# Designing a minibinder against FabZ

The target is the bacterial 3-hydroxyacyl-[acyl-carrier-protein] dehydratase FabZ.

Target sequence: MNVTEIMQYLPHRYPFLLIDRVLDIDLEGQKITAMKNVTFNEPFFQGHFPGHPIMPGVMIVEAMAQVGGVLGLKLLQHEGHSTDNCLIYFMTVDKTKFRVPVVPGDTLTFKIHMTRRKGAICQLEAQAFVDDEMVCESQLKAMIKVNGDA

Starting binder sequence: MTEEQKKIVEEASKMFNFSGLFRVAFEAKKKGYSAEEAREMMKEATKGKLIEEETREFFINHLLEYFYGVKYQ

Computed backbone of the complex, before any changes:
């Protein structure tokens, strides 16, 4: 799934769409793998960074949330819902760990697993990797609403 | 709020909660608004949304630290 296809699921546009490709979707396992190249000309590197540009940790969490959004919408589509009538609201971010700084030249691989879905509430475990090393992990909770009246 | 601030808040309110907060912090810093003004704009952009207060404060504080150099508890 390239960025043009991702834009059919997510409302995010330049410079706020942080996913470059979806690499794999396992609907039965409720898992998704996606990636982002981290380049020096990203808007969150503007201004001064004394001697070392580092991607802000909260932007890694945002990217993982966007990947989780794609997974959520793909699962609803698989269940027969139109994604045009679906709204996703991220409610919480818990147990976030920033393990390794992410710098220009890195490629982030995101692995998101929807571990629980009860009614409209989803729990997701989110991990980000550079060169097979975990650089960030978090737990996300989201509400998924289907149709315009809910 | 000025008309410019209202426009920034309105556009941010149409996004995922986290993306909206980043957009406000980015635009507010770029346009020369204070950290306090940026905080109020970020709160307004997420007003009435389902984001929990602790998560909202987490993102706001980290974005203000990143863009403005302000340390929060």
């Amino acid at each position: 799934m390239n960025v043009t296809e991702i834009m059919q699921y997510l409302p995010h546009r330049y410079p706020f769409l942080l996913i470059d490709r979806v690499l794999d979707i396992d609907l039965e396992g409720q898992k998704i793998t996606a990636m982002k190249n981290v380049t020096f000309n990203e808007p969150f590197f503007q201004g001064h960074f004394p001697g070392h540009p580092i991607m802000p940790g909260v932007m890694i969490v945002e990217a993982m949330a966007q990947v989780g959004g794609v997974l959520g919408l793909k699962l609803l589509q698989h269940e027969g819902h139109s994604t045009d009538n679906c709204l996703i609201y991220f409610m919480t971010v818990d147990k976030t760990k920033f393990r390794v700084p992410v710098v220009p030249g890195d490629t982030l691989t995101f692995k998101i697993h929807m571990t629980r879905r009860k009614g409209a509430i989803c729990q997701l475990e989110a991990q980000a990797f550079v060169d097979d090393e975990m650089v960030c992990e978090s737990q996300l909770k989201a509400m998924i609403k289907v149709n315009g009246d809910a | 709020m000025t008309e410019e601030q209202k426009k920034i808040v309105e556009e941010a309110s149409k996004m995922f909660n986290f993306s909206g907060l980043f957009r406000v912090a980015f635009e507010a810093k770029k346009k020369g608004y204070s950290a306090e003004e940026a905080r109020e704009m970020m709160k307004e952009a997420t007003k009435g949304k389902l984001i929990e207060e602790e998560t909202r404060e987490f993102f706001i504080n980290h974005l203000l630290e990143y863009f403005y150099g302000v340390k929060y508890q």

Every structure and binding effect described here is predicted by computation, and none is measured in a laboratory.

## The binder's helices and loops

What happens when the binder takes S19F, R23H and F59Y together? In helix 2, Ser19 hydrogen-bonds to target His12 and Glu62, and Arg23 touches target Phe16. In helix 4, Phe59 meets target Val58, Val61 and Val93.

Result: The mutant is predicted to bind worse, with no reliable placement on the target. Losing the serine hydroxyl may matter, but any of the edits could be responsible.

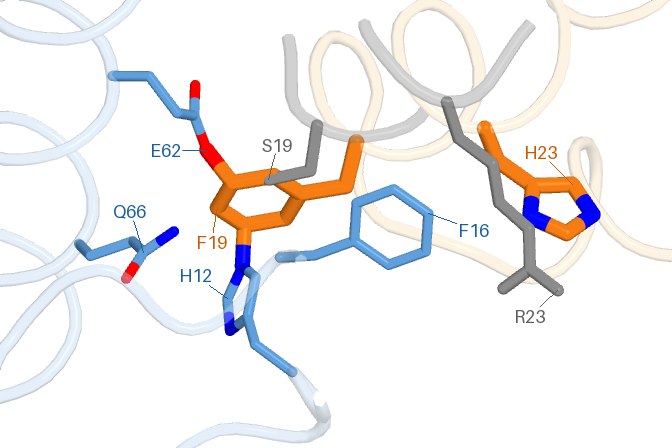
S19F and R23H near target His12, Phe16 and Glu62, with old side chains gray, new ones orange and target residues blue. The close-ups each come from a single predicted structure, whose polar contacts are dashed; some don't hold up in repeat predictions, and the text doesn't count them.

How do F18Y, F26R and E52Q fare? The binder's loop residue Phe18 lies against target Ala65, Phe90 and Val93, and Phe26 against target Pro43 and Gln46. Binder Glu52 touches target Thr92 and forms a backbone hydrogen bond with target Met91.

Result: These edits are expected to hurt, and the binder's position becomes uncertain. Adding polarity to hydrophobic side chains is a plausible cause.

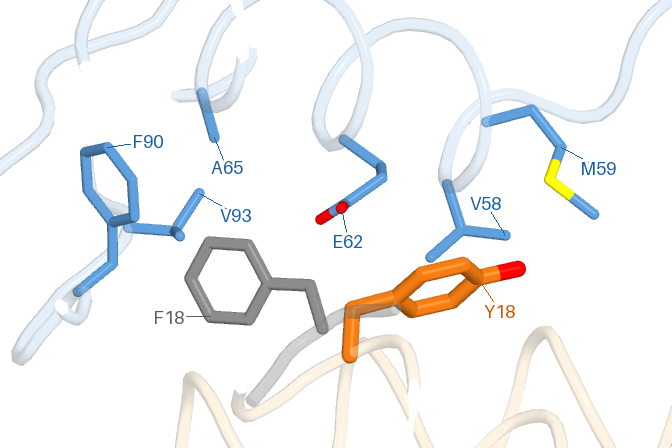
F18Y beside target Glu62, Ala65, Phe90 and Val93.

What about F16D, F18G and F58H? Binder Phe16 contacts target Leu10, Pro11, His12 and Phe90. Phe18 sits by target Phe90, and Phe58 touches target Val58.

Result: The combination is predicted to diminish binding, and no dependable complex emerges. Together the edits probably remove too much hydrophobic surface.

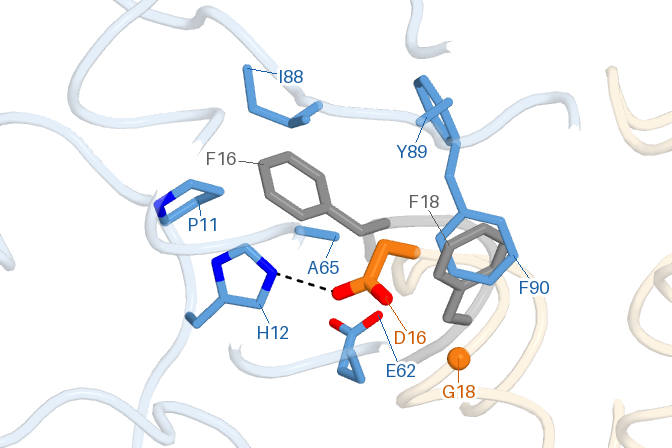
F16D and F18G near target Pro11, His12, Ala65 and Phe90.

What follows from F18L, T55S and L63I? Binder Phe18 meets target Ala65, Phe90 and Val93. Thr55 touches target Thr92 and Val93, hydrogen-bonding to the latter's backbone, while Leu63 touches target Val58.

Result: The set is predicted to be harmless, but brings no gain and is not kept. Leu18 still reaches target Phe90 and Val93, Ser55 retains the hydrogen bond, and Ile63 stays on target Val58. Each replacement seems to preserve the essential chemistry.

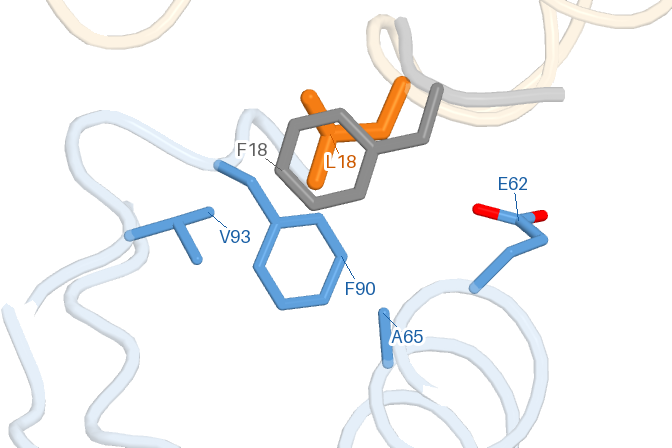
F18L with target Ala65, Phe90 and Val93.

How does the binder respond to M15F, N17L and L50M in its loops? Met15 touches target Phe16, Asn17 hydrogen-bonds to the backbone of target Phe90, and Leu50 rests on target Tyr89 and Met143.

Result: This mutant is predicted to bind worse and has no trustworthy binding arrangement. Leucine cannot make asparagine's side-chain hydrogen bond, which may contribute.

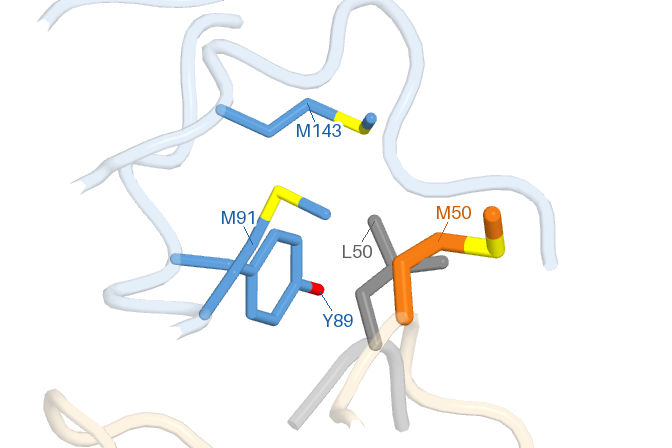
L50M beside target Tyr89, Met91 and Met143.

## Helix 2 and nearby Phe18

What does F22K do alone? Still in the starting design, binder Phe22 nestles against target Phe16, Phe44 and Met59.

Result: The edit is predicted to be harmful, leaving the docking uncertain. Burying a charge among these nonpolar side chains is probably costly.

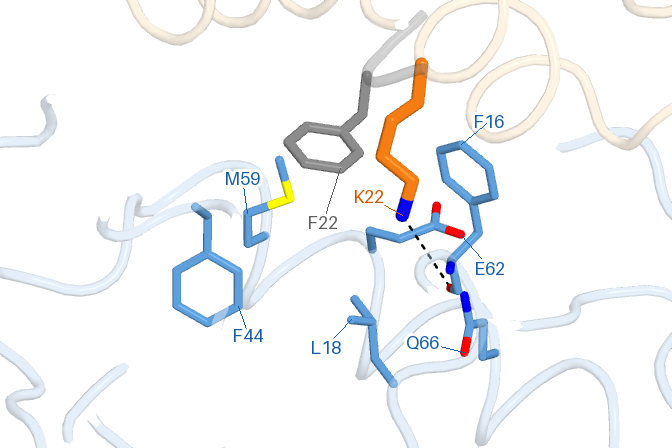
F22K near target Phe16, Phe44 and Met59.

And F22L, which replaces the same ring against target Phe16, Phe44 and Met59?

Result: Predicted binding hardly changes, so phenylalanine stays. Leu22 loses target Phe44 but holds Phe16 and Met59, suggesting that hydrophobic character matters more here than an aromatic ring.

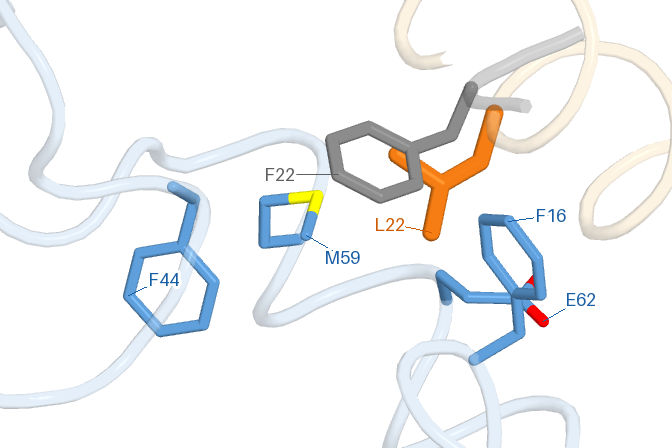
F22L among target Phe16, Phe44 and Met59.

What comes of reversing a charge with R23E? Binder Arg23 touches only target Phe16.

Result: The edit is expected neither to help nor to hurt, and is set aside. Glu23 touches the same ring, while contacts shift around binder positions 16 to 18. The sign of the charge seems unimportant here.

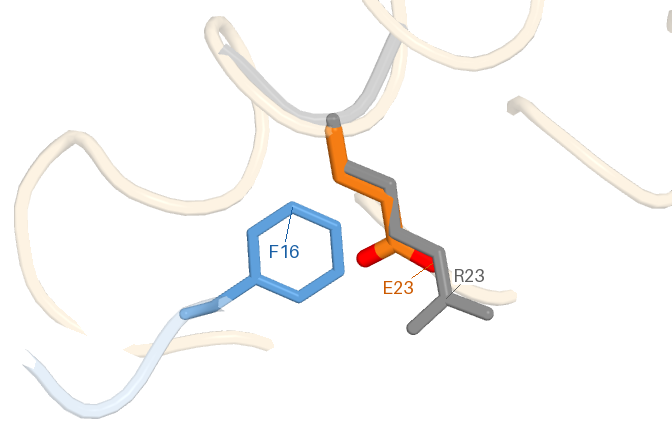
R23E next to target Phe16.

How about L21I? Binder Leu21 has no lasting contact with the target.

Result: The swap is predicted to be neutral and is not adopted. Ile21 makes no lasting contact either, so the interface probably has little to respond to.

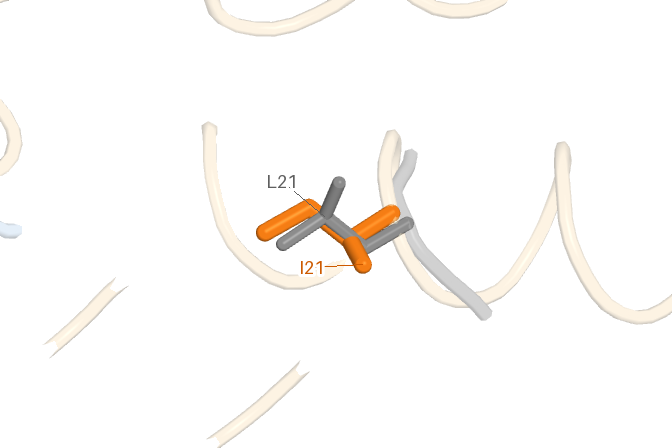
L21I, with no target residue near enough to draw.

What does F18L do on its own? Binder Phe18 sits against target Ala65, Phe90 and Val93.

Result: The mutant is predicted to bind about as well as the start, which remains the running best. Leu18 keeps only target Phe90, while binder Asn17 picks up target Tyr89. A smaller hydrophobic group apparently suffices.

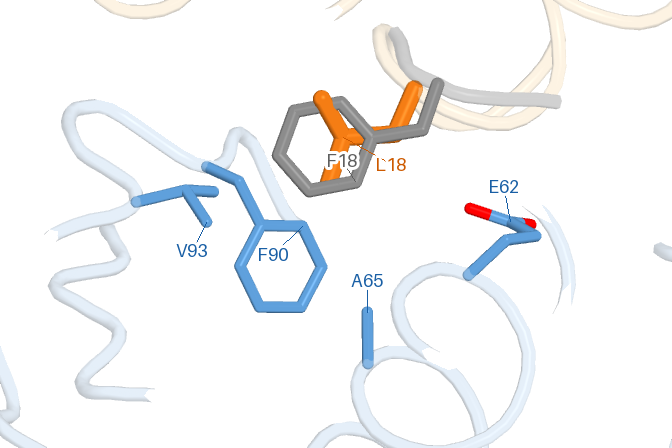
F18L facing target Ala65, Phe90 and Val93.

What if F22W enlarges the binder ring that meets target Phe16, Phe44 and Met59?

Result: Tryptophan is predicted to be harmless, with no advantage to carry forward. Trp22 trades target Phe44 for Pro15 and retains Phe16 and Met59. The site seems to accept hydrophobic groups of quite different sizes.

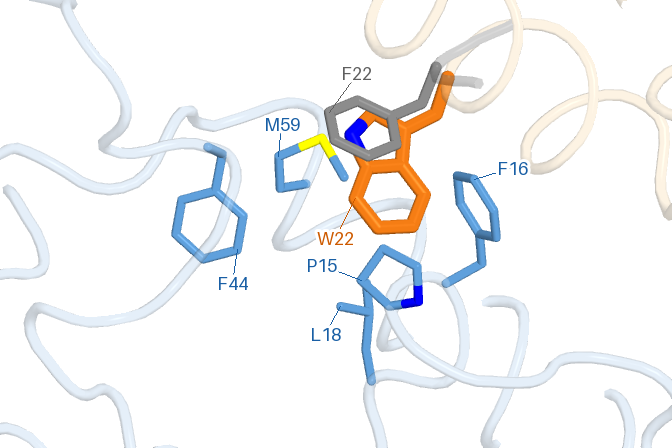
F22W with target Pro15, Phe16, Phe44 and Met59.

## The loop before helix 2

What is the effect of N17T? Binder Asn17 hydrogen-bonds to the backbone of target Phe90.

Result: N17T is predicted to boost binding, and this mutant becomes the running best. Thr17 hydrogen-bonds to target His12 and Glu62 and fits against His12, Ala65, Gln66 and Phe90. The backbone of binder Phe18 also bonds to target Glu62, while Ser19 loses a bond to it. Threonine probably suits this mixed site by offering a hydroxyl for polar partners and a methyl for close packing.

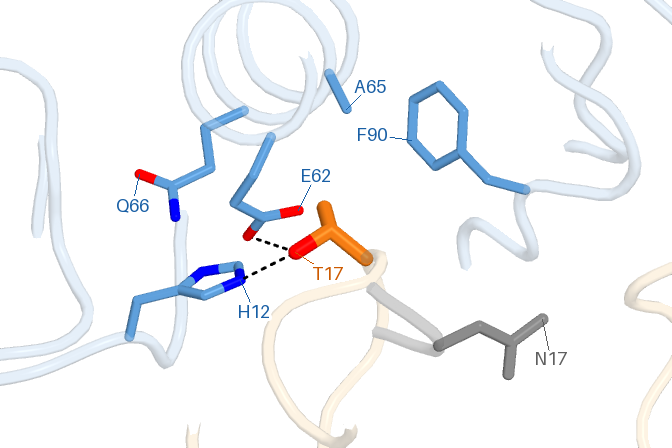
N17T among target His12, Glu62, Ala65, Gln66 and Phe90, with the old binder laid onto the new pose.

What does F16Q do next door? In the running best, binder Phe16 touches target Pro11 and Leu87.

Result: The edit is expected to help, and it joins N17T. Gln16 stays against target Pro11, and its backbone hydrogen-bonds to target His12. Binder Ser19 loses its bonds to target His12 and Glu62, while binder Tyr66 exchanges a bond to the backbone of target Phe45 for one to Ile54. Since the new bond at position 16 uses the backbone, glutamine may act by letting the loop settle differently.

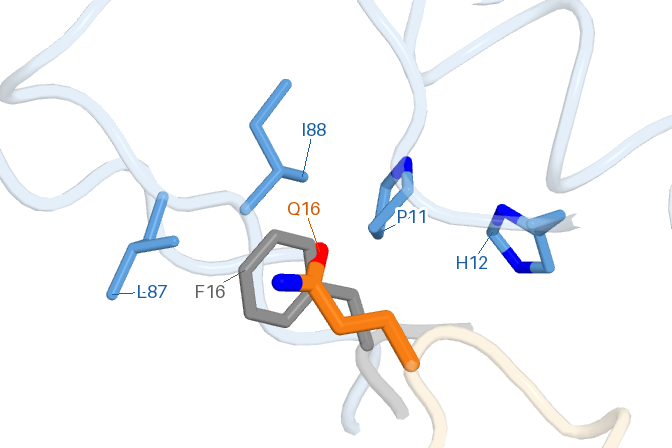
F16Q near target Pro11, His12, Leu87 and Ile88.

Where do T17S, L50P and E52D lead? Binder Thr17 bonds to target His12 and Glu62 and touches Ala65, Gln66 and Phe90. Leu50 meets target Tyr89 and Met143, and Glu52 pairs its backbone with target Met91.

Result: Together they are expected to hurt, so the running best stands. Ser17 keeps the hydrogen bonds but nestles only against target Phe90. Pro50 touches target Tyr89 and Met91, and Asp52 preserves the backbone pairing. The missing threonine methyl could explain the decline, though this mutant does not isolate it.

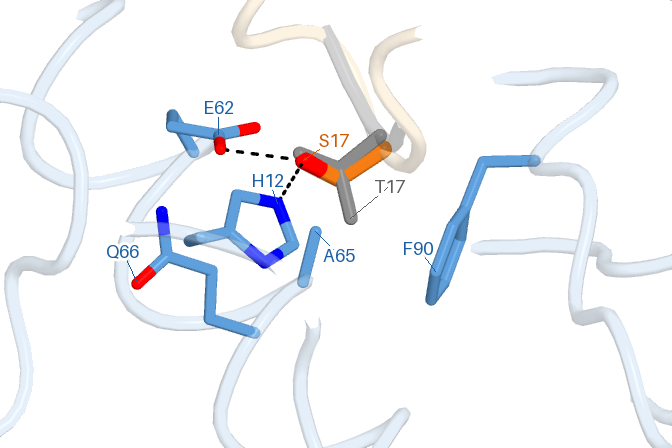
T17S with target His12, Glu62, Ala65, Gln66 and Phe90.

What about F18Y by itself? Binder Phe18 now bonds through its backbone to target Glu62, with its ring against Ala65, Phe90 and Val93.

Result: The mutant is predicted to bind far worse, and no credible docking remains. Given that leucine is tolerated in the starting design, the likely trouble is a hydroxyl pushed into a snug, nonpolar pocket.

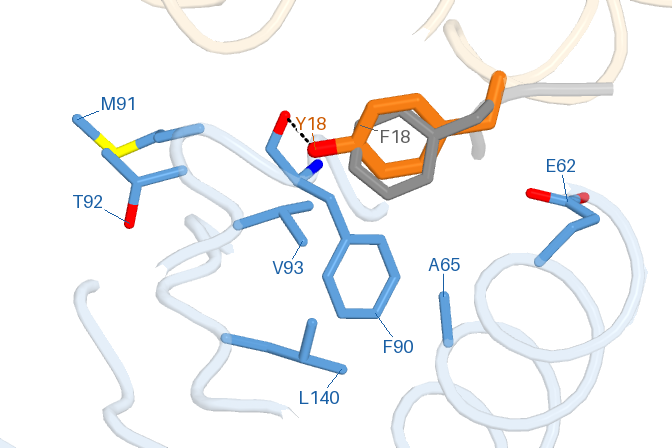
F18Y surrounded by target Ala65, Phe90, Val93 and Leu140.

## Helix 4, the loop before it and helix 2

How do F22P, Y66L and F67R play out? Binder Phe22 now touches target Met59. Tyr66 hydrogen-bonds to the backbones of target Phe44 and Ile54 and lies against Phe44, His48, Phe49 and Pro56. Binder Phe67 has no persistent partner.

Result: The trio is predicted to be harmful and is dropped. Pro22 keeps target Met59, and Arg67 bonds to the backbone of target Gln46. Leu66 retains only target His48 and Pro56, without tyrosine's hydrogen bonds. That loss may be responsible, as may strain from a proline in helix 2.

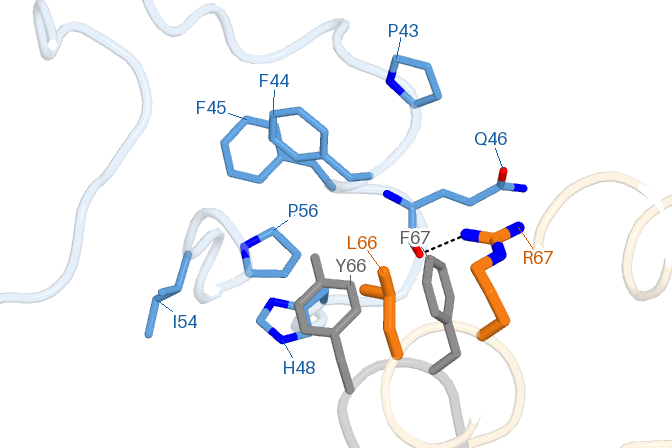
Y66L and F67R near target Phe44, Gln46, His48, Ile54 and Pro56.

What do F22I, R23K and L50P bring? Binder Phe22 touches target Met59, Arg23 touches target Phe16, and Leu50 meets target Tyr89 and Met143.

Result: This mutant is predicted to bind better, and all its edits enter the running best. Ile22 reaches target Phe16, Met59 and Glu62, Lys23 stays on target Phe16, and Pro50 on target Tyr89. Binder Phe58 takes over target Val93 from Phe59. Isoleucine may fit more closely, or proline may steady the loop, although L50P also appears in an earlier mutant that fares worse.

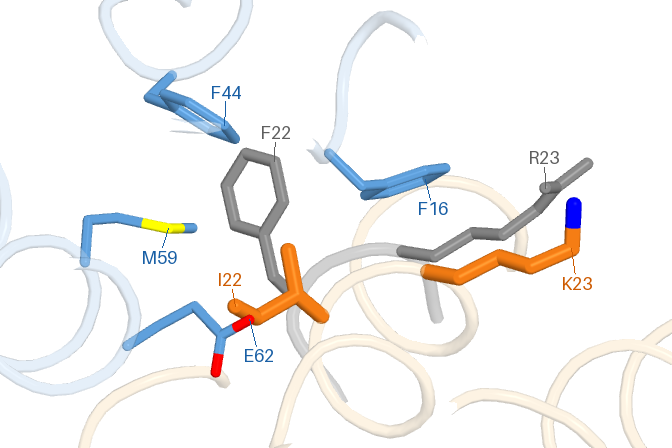
F22I and R23K beside target Phe16, Met59 and Glu62.

What happens with P50D, F58S and H62M? Binder Pro50 rests on target Tyr89, Phe58 spans target Val58, Val93, Thr96 and Phe98, and binder His62 touches target Val58.

Result: The edits are predicted to diminish binding greatly and are discarded. Asp50 forms a salt bridge with target Lys145, and Met62 touches target Val58 and Phe98, but Ser58 makes no sustained contact. The new charge pair probably cannot repay the lost hydrophobic packing, though the blame cannot be assigned to one edit.

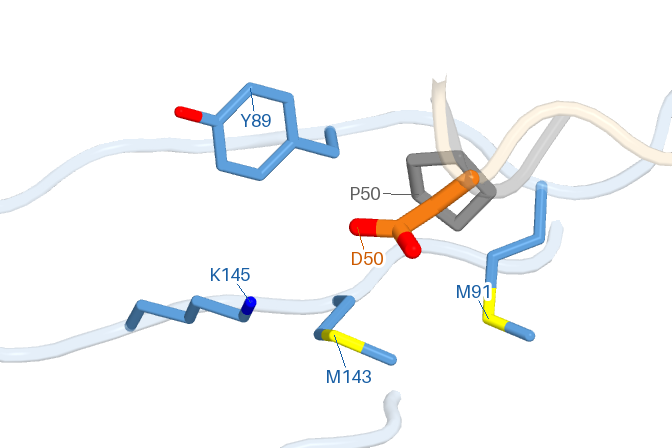
P50D near target Tyr89, Met91, Met143 and Lys145.

How does the binder fare with T2S, I51M and F59M? Thr2 has no regular target contact, Ile51 only grazes target Phe90 and Met91, and Phe59 lies against target Val58 and Val61.

Result: The combination is expected to help and becomes the running best. Ser2 and Met51 engage the target as little as their predecessors, and Met59 keeps only target Val58. Binder Phe18 gains contact with target Glu62, while Phe58 loses target Val58. These contacts do not clearly explain the improvement.

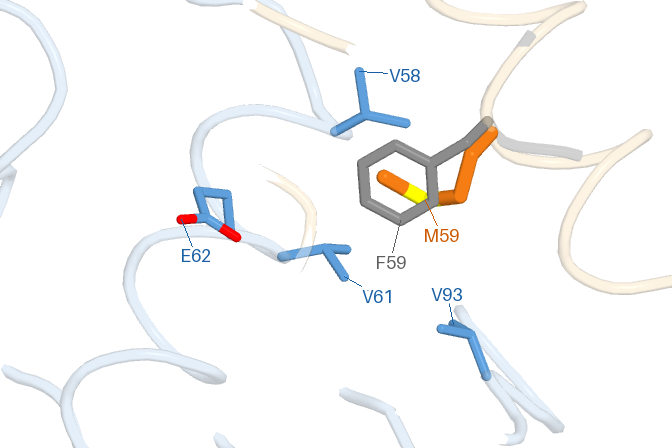
F59M with target Val58, Val61, Glu62 and Val93.

## The whole interface

The best design overall carries T2S, F16Q, N17T, F22I, R23K, L50P, I51M and F59M. It is predicted to bind far better than the start, with a confidently modelled interface.

Final binder sequence: MSEEQKKIVEEASKMQTFSGLIKVAFEAKKKGYSAEEAREMMKEATKGKPMEEETREFMINHLLEYFYGVKYQ

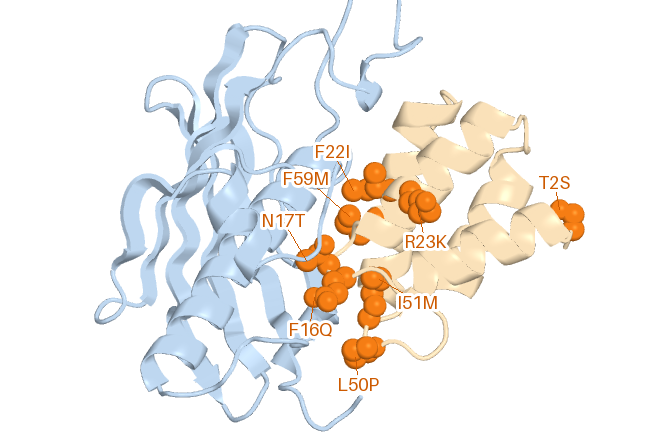
The final complex, with the target pale blue, the binder pale orange and side chains that differ from the start as orange spheres.

The predictions favor a binder loop that combines hydrogen bonds with close packing. Position 17 does best with threonine, which bonds to target His12 and Glu62, and position 16 does better with glutamine than phenylalanine. Position 18 needs a nonpolar side chain against target Phe90, such as phenylalanine or leucine, and tyrosine should be avoided there.

In helix 2, the predictions favor a hydrophobic residue at position 22 against target Phe16 and Met59, and disfavor lysine. Position 23 tolerates either charge.

Elsewhere the evidence comes from combined edits and is less certain. It favors keeping binder position 50 nonpolar against target Tyr89, Phe58 against target Val93 and Phe98, and Tyr66 bonded to the target backbone at Phe44 and Ile54. Hydrophobic residues at binder positions 59 and 63 cover target Val58, while the backbone at 52 and a hydroxyl at 55 bond to the target's Met91–Val93 strand. Across this surface, the predictions discourage trading well-packed hydrophobic groups for charges, even when a salt bridge is available.